Engineer: The target is an AAA family ATPase from Actinomycetes: MRLSRIVVKNFRNLVNIDVPLTRHTVIVGENRSGKSNLLHAMRLVLDNTISGDQRRLRPEDFWEGLATADADPTSSGESIEVSLEVTDFEDEASVVATLGDALVTGKPLTARLTYRWEPDPLVDEDVVYRARLYGGADDQ

The starting design is an 83-residue minibinder: LSKKLKQKDNDNVSVDMFIFGDQKILFVSFDGDDDDSLGVGDFDDDDDDVIIFTAPFKNGDIYIFTYRKLGPDEVEITREKAQ

Predicted complex (target, then binder):
Amino acid sequence: MRLSRIVVKNFRNLVNIDVPLTRHTVIVGENRSGKSNLLHAMRLVLDNTISGDQRRLRPEDFWEGLATADADPTSSGESIEVSLEVTDFEDEASVVATLGDALVTGKPLTARLTYRWEPDPLVDEDVVYRARLYGGADDQ
Amino acid sequence: LSKKLKQKDNDNVSVDMFIFGDQKILFVSFDGDDDDSLGVGDFDDDDDDVIIFTAPFKNGDIYIFTYRKLGPDEVEITREKAQ
């Protein structure tokens, strides 16, 4: 199996990133502090050793442009999103069984795993955020 | 799953390798610039010590990169603005 696509929205200096991945990919960035941000984003999705508390993000993890009005990006109600797509696992029966509920397309067979830091819809008061990790095309 | 690779002559460049099974993804960062643009290219891990690739950035700039594998944990990456 391989990672085929990474999508990042509103995470630190990664405003709207959509990068197709190959088996041997080079990704090059020009920023003062962003050299590990894409790696950190990938870990939010892939690292099984991270507890739910460690997946909670902070206001400084938002893109700075969301905070211009209030100095607090969480008042905007925007979300942080990291998605990884996985493909080339048709021949790996255990992977097919594991990712079966996360499929987004069948040709090529592709699964998507998404981390989202988003407003909690169950809270009626001030905006409170929650971490979600899910598979598949949409979170409806 | 990540492995840091040391740039030969310059601590202003950071190189990380992310490994996912037999898949390898190199992350290269250049310090000192304020541009958040990303370039994407491919590399061949099998037999070449030197890889040259072009990466268009979102701001419209195009860069030519030279990757040199100097050892198991040491690389040299340079860039040159094409336009």

Where do they meet?

Analyst: The structures and binding outcomes here are all computed, not measured. The target's T25–G29 strand pairs with binder strands on both sides, around positions 24–30 and 39–43. Binder F18 and F27 rest against the target helix bearing L39 and M42, while binder F20 and Q23 meet the target's N-terminus.

Engineer: Take L26M/D31S/G41K. Binder L26 pairs with target T25 and I27 and touches V26. Binder G41 pairs with target V26, and binder D31 grazes target N31 and R32. Where does this variant land against the start?

Analyst: Below it, in the prediction. No reliable binding arrangement emerges. A long lysine might crowd the strand pairing, but the swaps can't be separated.

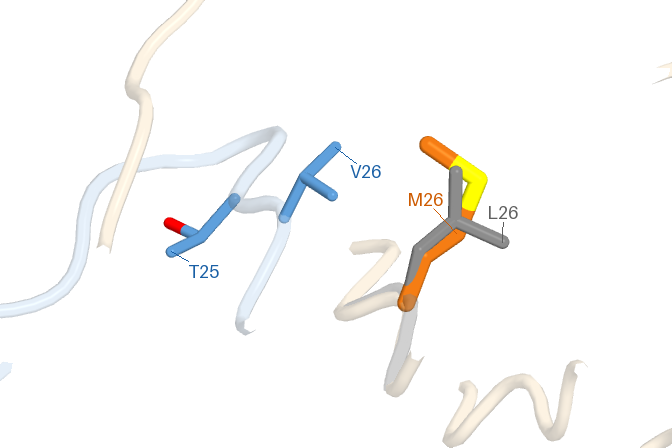
L26M beside target T25 and V26, with the old side chain gray, the new one orange and target residues blue. Dashes in these pictures mark polar contacts in a single prediction; some don't hold up in repeat predictions, and the text doesn't count them.

Engineer: In F43M/F65A/R79T, binder F43 lies against target H24, T25 and V26, F65 touches target V28, and R79 has no lasting contact. Is the change neutral?

Analyst: No, it's predicted to be very detrimental, and the placement becomes uncertain. Removing both rings plausibly strips hydrophobic cover from the target strand.

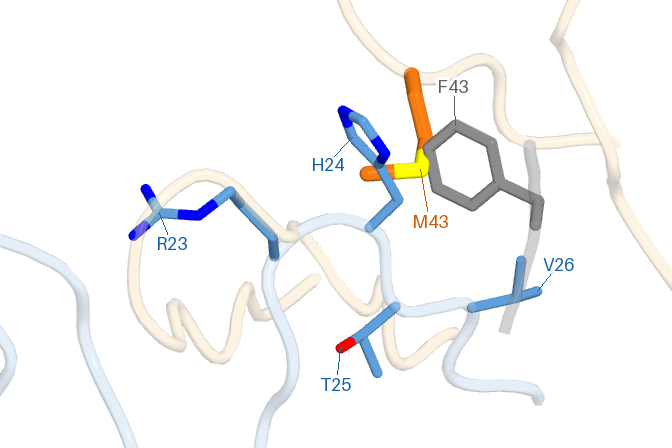
F43M near target R23–V26, with the variant laid onto the earlier design's pose.

Engineer: Binder A55 makes no consistent contact with the target. Between A55V and the start, which binds more strongly?

Analyst: The variant is predicted to, so it becomes the best design so far. The new valine reaches target V28. Valine suits a strand, and its extra methyl groups probably fill space that alanine leaves empty.

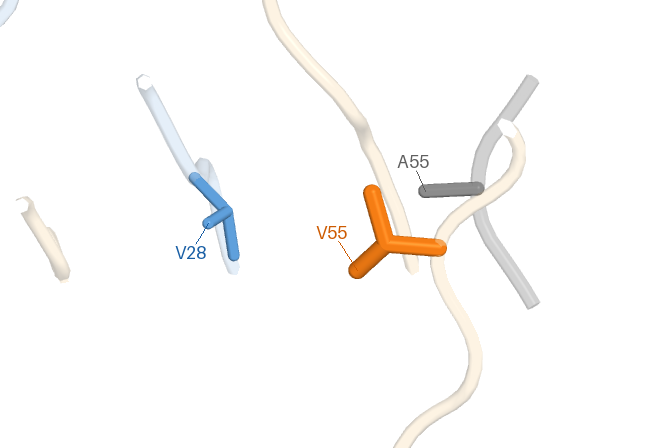
A55V beside target V28.

Engineer: Consider Q23R/L26F/D33N. Binder Q23 touches target R2 and R23 and hydrogen-bonds to the backbone of L3 and T22. Binder L26 lies on target V26, and D33 skims target E30. What happens to the interaction?

Analyst: It's predicted to loosen greatly, leaving no dependable model of the complex. An arginine among the target's arginines could be repelled, though the other swaps may contribute.

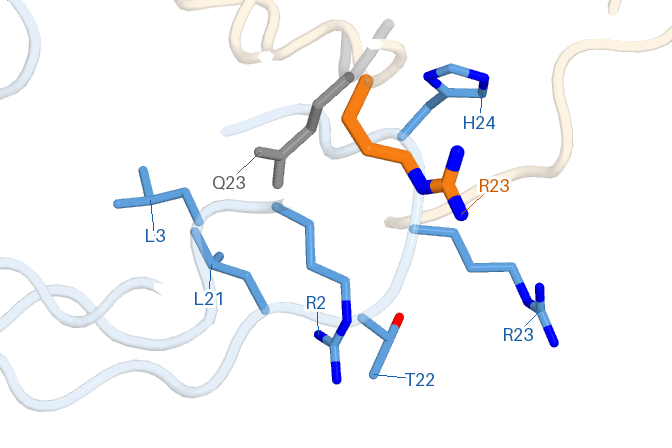
Q23R near target R2, L3, T22 and R23.

Engineer: With L38F/D45Y/F57H, binder L38 currently touches target I27, D45 touches target H24, and F57 has no stable contact. Up, down or flat?

Analyst: Predicted binding goes far down. Binder F38 reaches target L14, I17, I27 and L38, but Y45 and H57 hold nothing, and binder K24 loses its backbone pairing. The bulkier ring may displace the strands, so touching more residues need not mean fitting better.

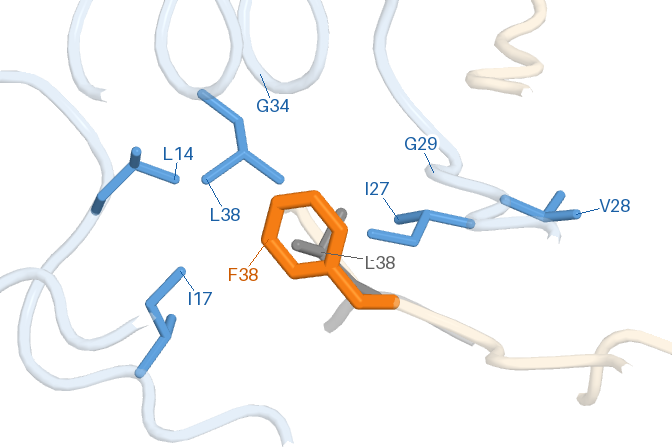
L38F among target L14, I17, I27 and L38.

Engineer: In D16S/F20W/Q23F, binder D16 touches target L39, F20 covers target M1, R2 and L3, and Q23 bonds to the nearby target backbone. Where does it land against the best design so far?

Analyst: Far below, by prediction, without a trustworthy placement. Phenylalanine can't make glutamine's side-chain hydrogen bonds, and tryptophan may be too large for that corner.

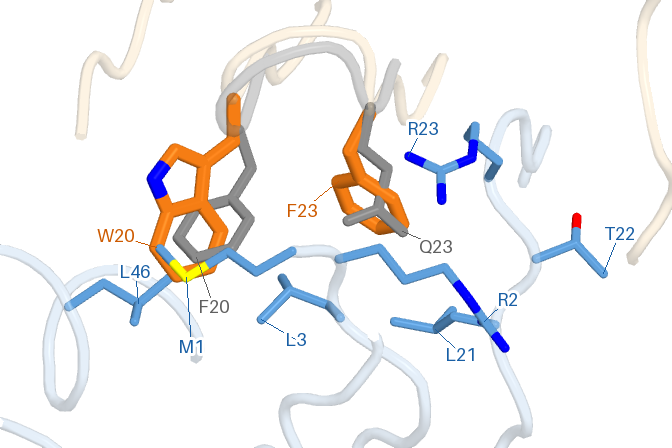
Q23F and F20W near target M1, R2, L3 and R23.

Engineer: Now G41S/F43Y/K58N. Binder G41 pairs with target V26, F43 covers target H24 through V26, and K58 has no regular partner. Is this neutral?

Analyst: No, it's predicted to be beneficial, and all three swaps carry forward. Binder S41 and Y43 keep the old contacts, and N58 adds none. Elsewhere, binder F18 reaches target L3, and G32 bonds to target N31. Serine may steady the strand better than glycine, but the contacts don't single out a cause.

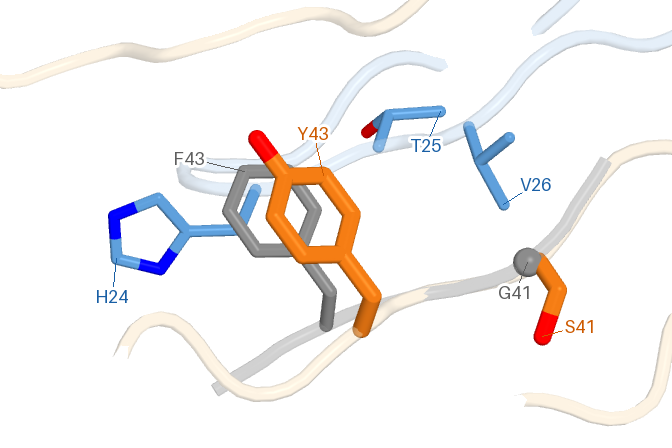
F43Y and G41S beside target H24, T25 and V26.

Engineer: Take Q23N/Y43F/R79Y. Binder Q23 bonds to the backbone of target L3 and T22 and touches R23, Y43 covers target H24 through V26, and R79 holds nothing. Which binds more strongly, this or the best design so far?

Analyst: Neither; they look equivalent in the prediction, so the swaps aren't kept. Binder N23 preserves the hydrogen bonds but loses target R23, F43 keeps the same contacts, and Y79 finds none. A shorter amide seems tolerable, and the hydroxyl at 43 seems dispensable here.

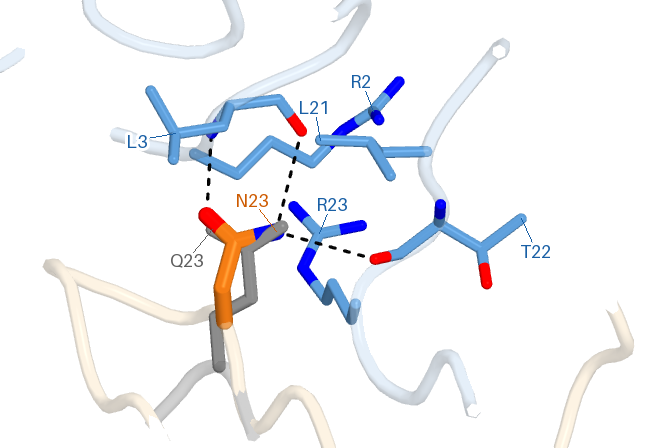
Q23N near target R2, L3, T22 and R23.

Engineer: In L26F/F30L/L38I, binder L26 lies on target V26. Binder F30 touches target V28 and E30 and pairs with G29 and N31, while binder L38 only brushes target I17, V19, I27 and V28. What does the variant do to the interaction?

Analyst: It's predicted to tighten it, making this the best design so far. Binder F26 keeps its pairing, L30 bonds to the backbone of target G29 and R32, and I38 meets target L14 and G34. Binder S14 and D16 also engage target K35, although K24 loses its pairing. The smaller leucine may let the target loop settle. L26F also appeared alongside Q23R and D33N, so it probably doesn't explain that loss alone.

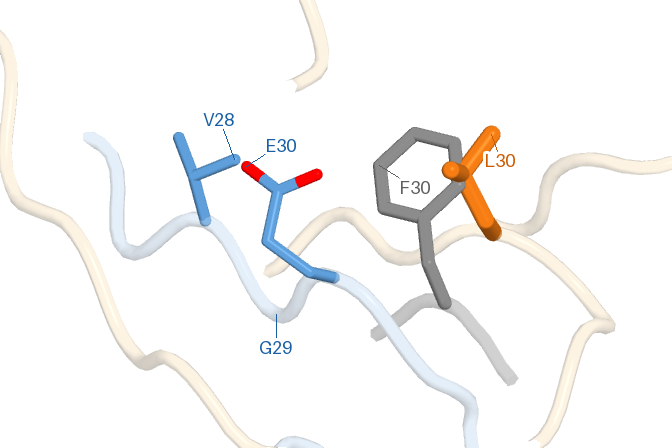
F30L beside target V28, G29 and E30.

Engineer: For D33A/G39I/F57Y, binder D33 grazes target N31, G39 pairs with target V28, and F57 touches target V28 and E30. Up, down or flat?

Analyst: Sharply down, as modelled. Binder A33 touches target E30, but Y57 loses its contacts, and I39 touches target V28 without glycine's backbone bond. A branched side chain may push the paired strands apart.

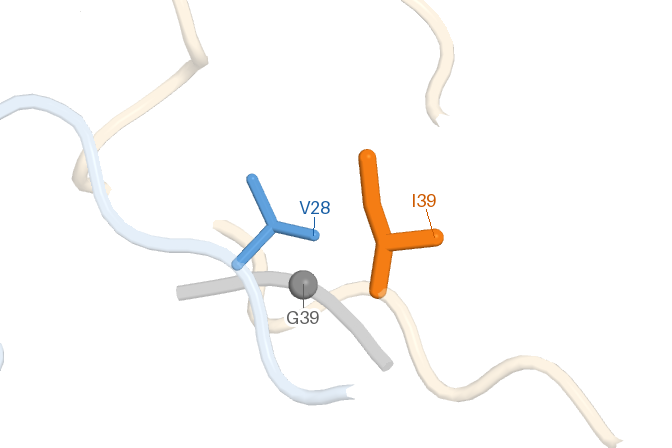
G39I beside target V28.

Engineer: Next is F26Y/F27M/Y43F. Binder F26 and Y43 both touch target V26, and F27 nestles among target I27, K35, L38, L39 and M42. Where does it land?

Analyst: Far below the best design so far, in predicted binding. Binder Y26 and F43 retain their contacts, but M27 keeps only target L39 and M42. Flexible methionine probably fills that hydrophobic hollow less well, though burying a hydroxyl at 26 could also cost.

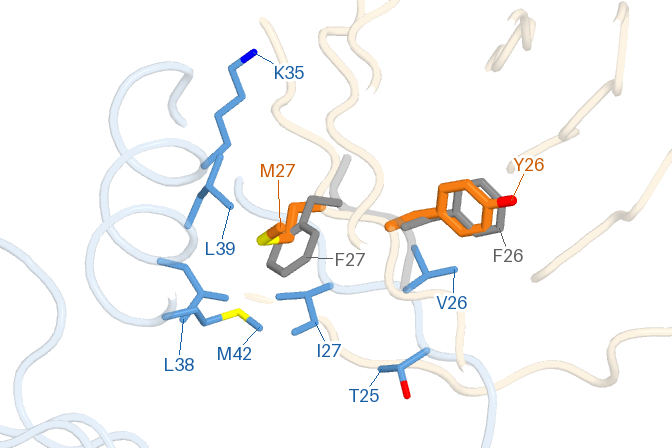
F27M and F26Y near target V26, I27, L38, L39 and M42.

Engineer: In L1M/D33S/P56K, binder L1 and P56 have no persistent contacts, and D33 skims target N31. Is the change neutral?

Analyst: No, a benefit is predicted, and the variant becomes the best design so far. Binder S33 hydrogen-bonds to the backbone of target E30 and rests against N31. A small neutral donor plausibly suits a spot beside glutamate better than an acid does. Binder M1 and K56 make no contacts, though replacing a strand proline could help indirectly.

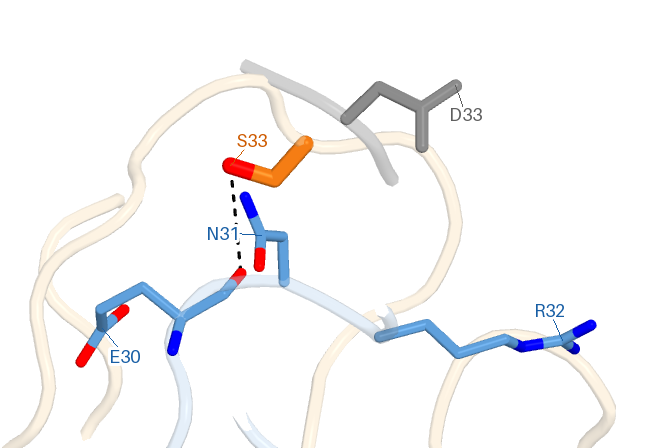
D33S beside target E30, N31 and R32.

Engineer: Take V28I/L30F/D42T. Binder V28 pairs with target I27 and G29 and touches target V26 and V28. Binder L30 bonds to target R32's backbone, and D42 to target T22. Which is stronger, the variant or the best design so far?

Analyst: The existing design, by a wide predicted margin. Binder I28 and T42 keep their bonds, but F30 touches target V28 and loses the R32 bond. Binder S33 and D35 also lose bonds to target E30 and N31. Added bulk may unsettle these loops, although earlier designs accommodated F30.

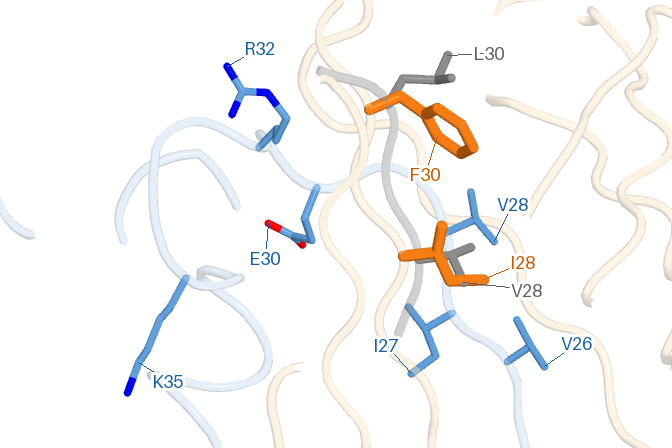
V28I and L30F near target V26, V28, E30 and R32.

Engineer: In V15L/I25S/L30F, binder V15 grazes target K35, I25 touches target L3, and L30 bonds to target R32. What happens to the interaction?

Analyst: It's expected to loosen severely, with no credible arrangement to inspect. Serine gives up hydrophobic bulk beside target L3. L30F recurs too, so it is suspect in this background but still not isolated.

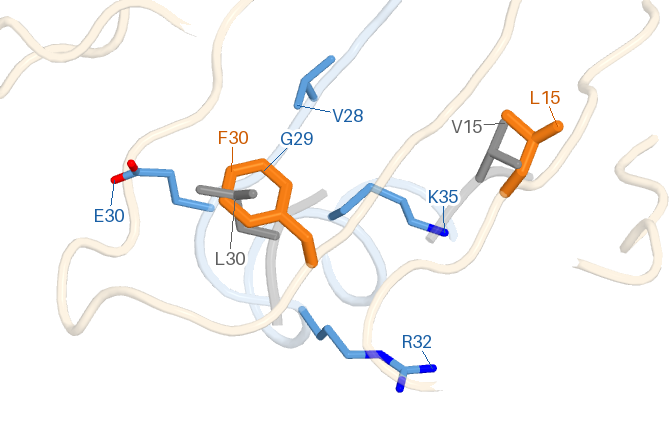
L30F and V15L near target V28, E30, R32 and K35.

Engineer: Now D35Y alone. Binder D35 hydrogen-bonds with target N31 and sits against the like-charged E30. Up, down or flat?

Analyst: Far down, in the prediction. Binder Y35 only brushes target E30, the N31 bonds disappear, and binder L30 loses its bond to target R32. The compact aspartate probably shapes the loop for those bonds, which outweighs the charge repulsion.

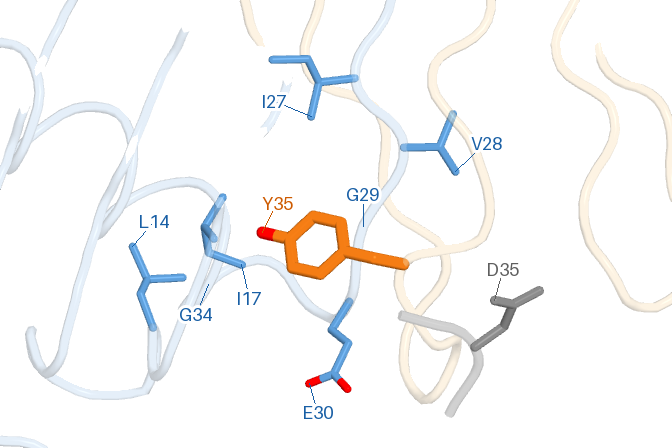
D35Y near target V28, G29, E30 and G34, with the old binder laid onto the new pose.

Engineer: And Y43S? Binder Y43 pairs with target H24's backbone and covers H24, T25 and V26. Where does that land?

Analyst: Below the best design so far, as computed. Binder S43 hardly reaches target H24, and new bonds from binder K24 don't compensate. Since phenylalanine makes the same contacts as tyrosine, the ring is probably what matters.

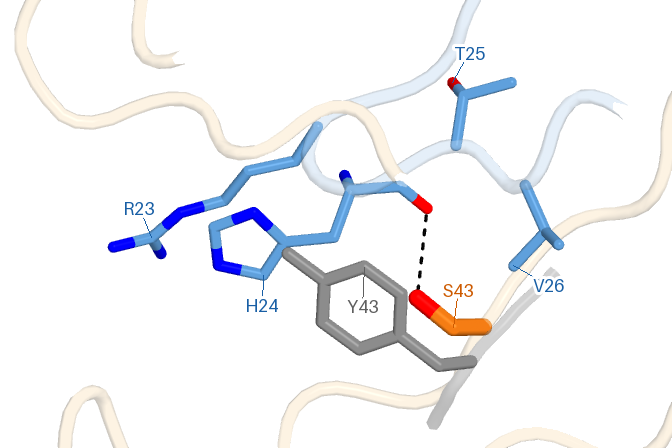
Y43S beside target R23–V26.

Engineer: In F18H/K24L/F53I, binder F18 lies against target L39, M42 and L46, K24 grazes target R23 and T25, and F53 touches target V26. Is it neutral?

Analyst: No, it's predicted to be strongly detrimental. Binder L24 gains backbone bonds with target H24 and T25, and I53 still touches target V26, but H18 keeps only target L39. A smaller, polar ring likely suits that oily helix face poorly.

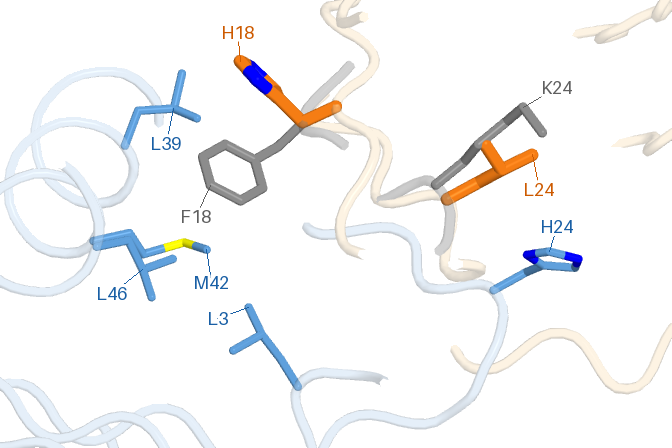
F18H and K24L near target H24, L39, M42 and L46.

Engineer: Consider S33D/Y43F/N58E. Binder S33 and N58 both hydrogen-bond with target E30, and Y43 covers target H24 through V26. Does this or the best design so far bind more strongly?

Analyst: The existing design is predicted to be much stronger. Binder F43 keeps its contacts, but D33 loses the hydrogen bond and sits near E30's negative charge, while E58 loses contact. Repulsion from the added acids is a likely explanation.

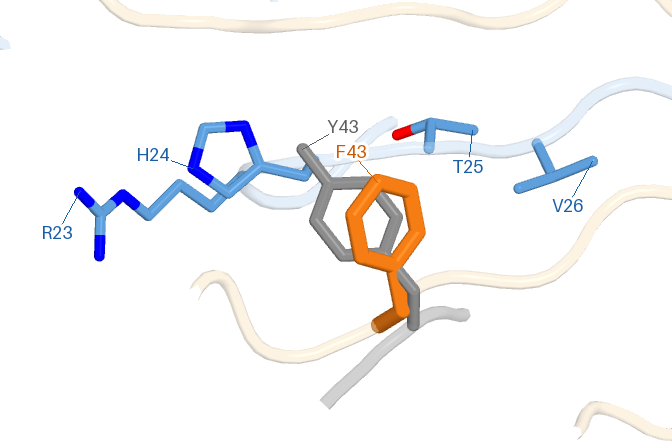
Y43F beside target R23–V26.

Engineer: So which design is best overall?

Analyst: The one carrying A55V, G41S/F43Y/K58N, L26F/F30L/L38I and L1M/D33S/P56K. It has a confidently modelled interface and far better predicted binding than the start.

Its sequence is: MSKKLKQKDNDNVSVDMFIFGDQKIFFVSLDGSDDDSIGVSDYDDDDDDVIIFTVKFNNGDIYIFTYRKLGPDEVEITREKAQ

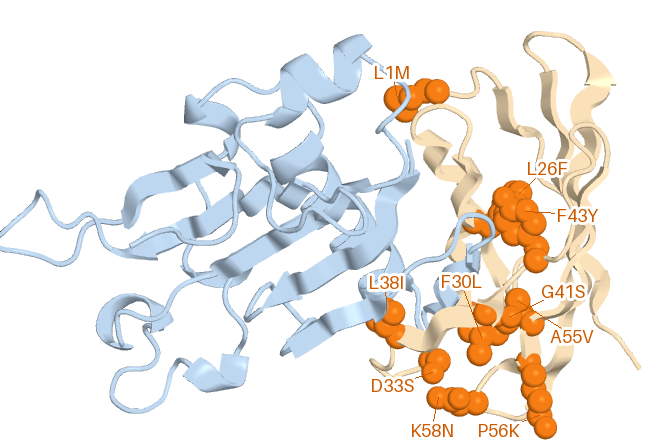
The whole final complex, with the target pale blue, the binder pale orange and side chains that differ from the start as orange spheres.

Engineer: What does this target want from a binder?

Analyst: The predictions favor backbone pairing along both sides of the target's T25–G29 strand, through binder 26 and 28 on one side and small residues at 39 and 41 on the other. They favor hydrophobic cover over target V26 and V28, notably an aromatic ring at binder 43 and valine at 55. Phenylalanines at binder 18, 20 and 27 suit the target's helix and N-terminus, with an amide at 23 to bond to its backbone.

Around the target's E30–R32 loop, they favor binder L30, neutral polar residues at 33 and 58, and aspartate at 35. They disfavor new acids near target E30, bulk at binder 35, 38 or 39, long basic residues at 23 or 41, and smaller or polar replacements for the hydrophobic anchors. Only the swaps at 35, 43 and 55 appear alone, so the other preferences are inferred from combinations.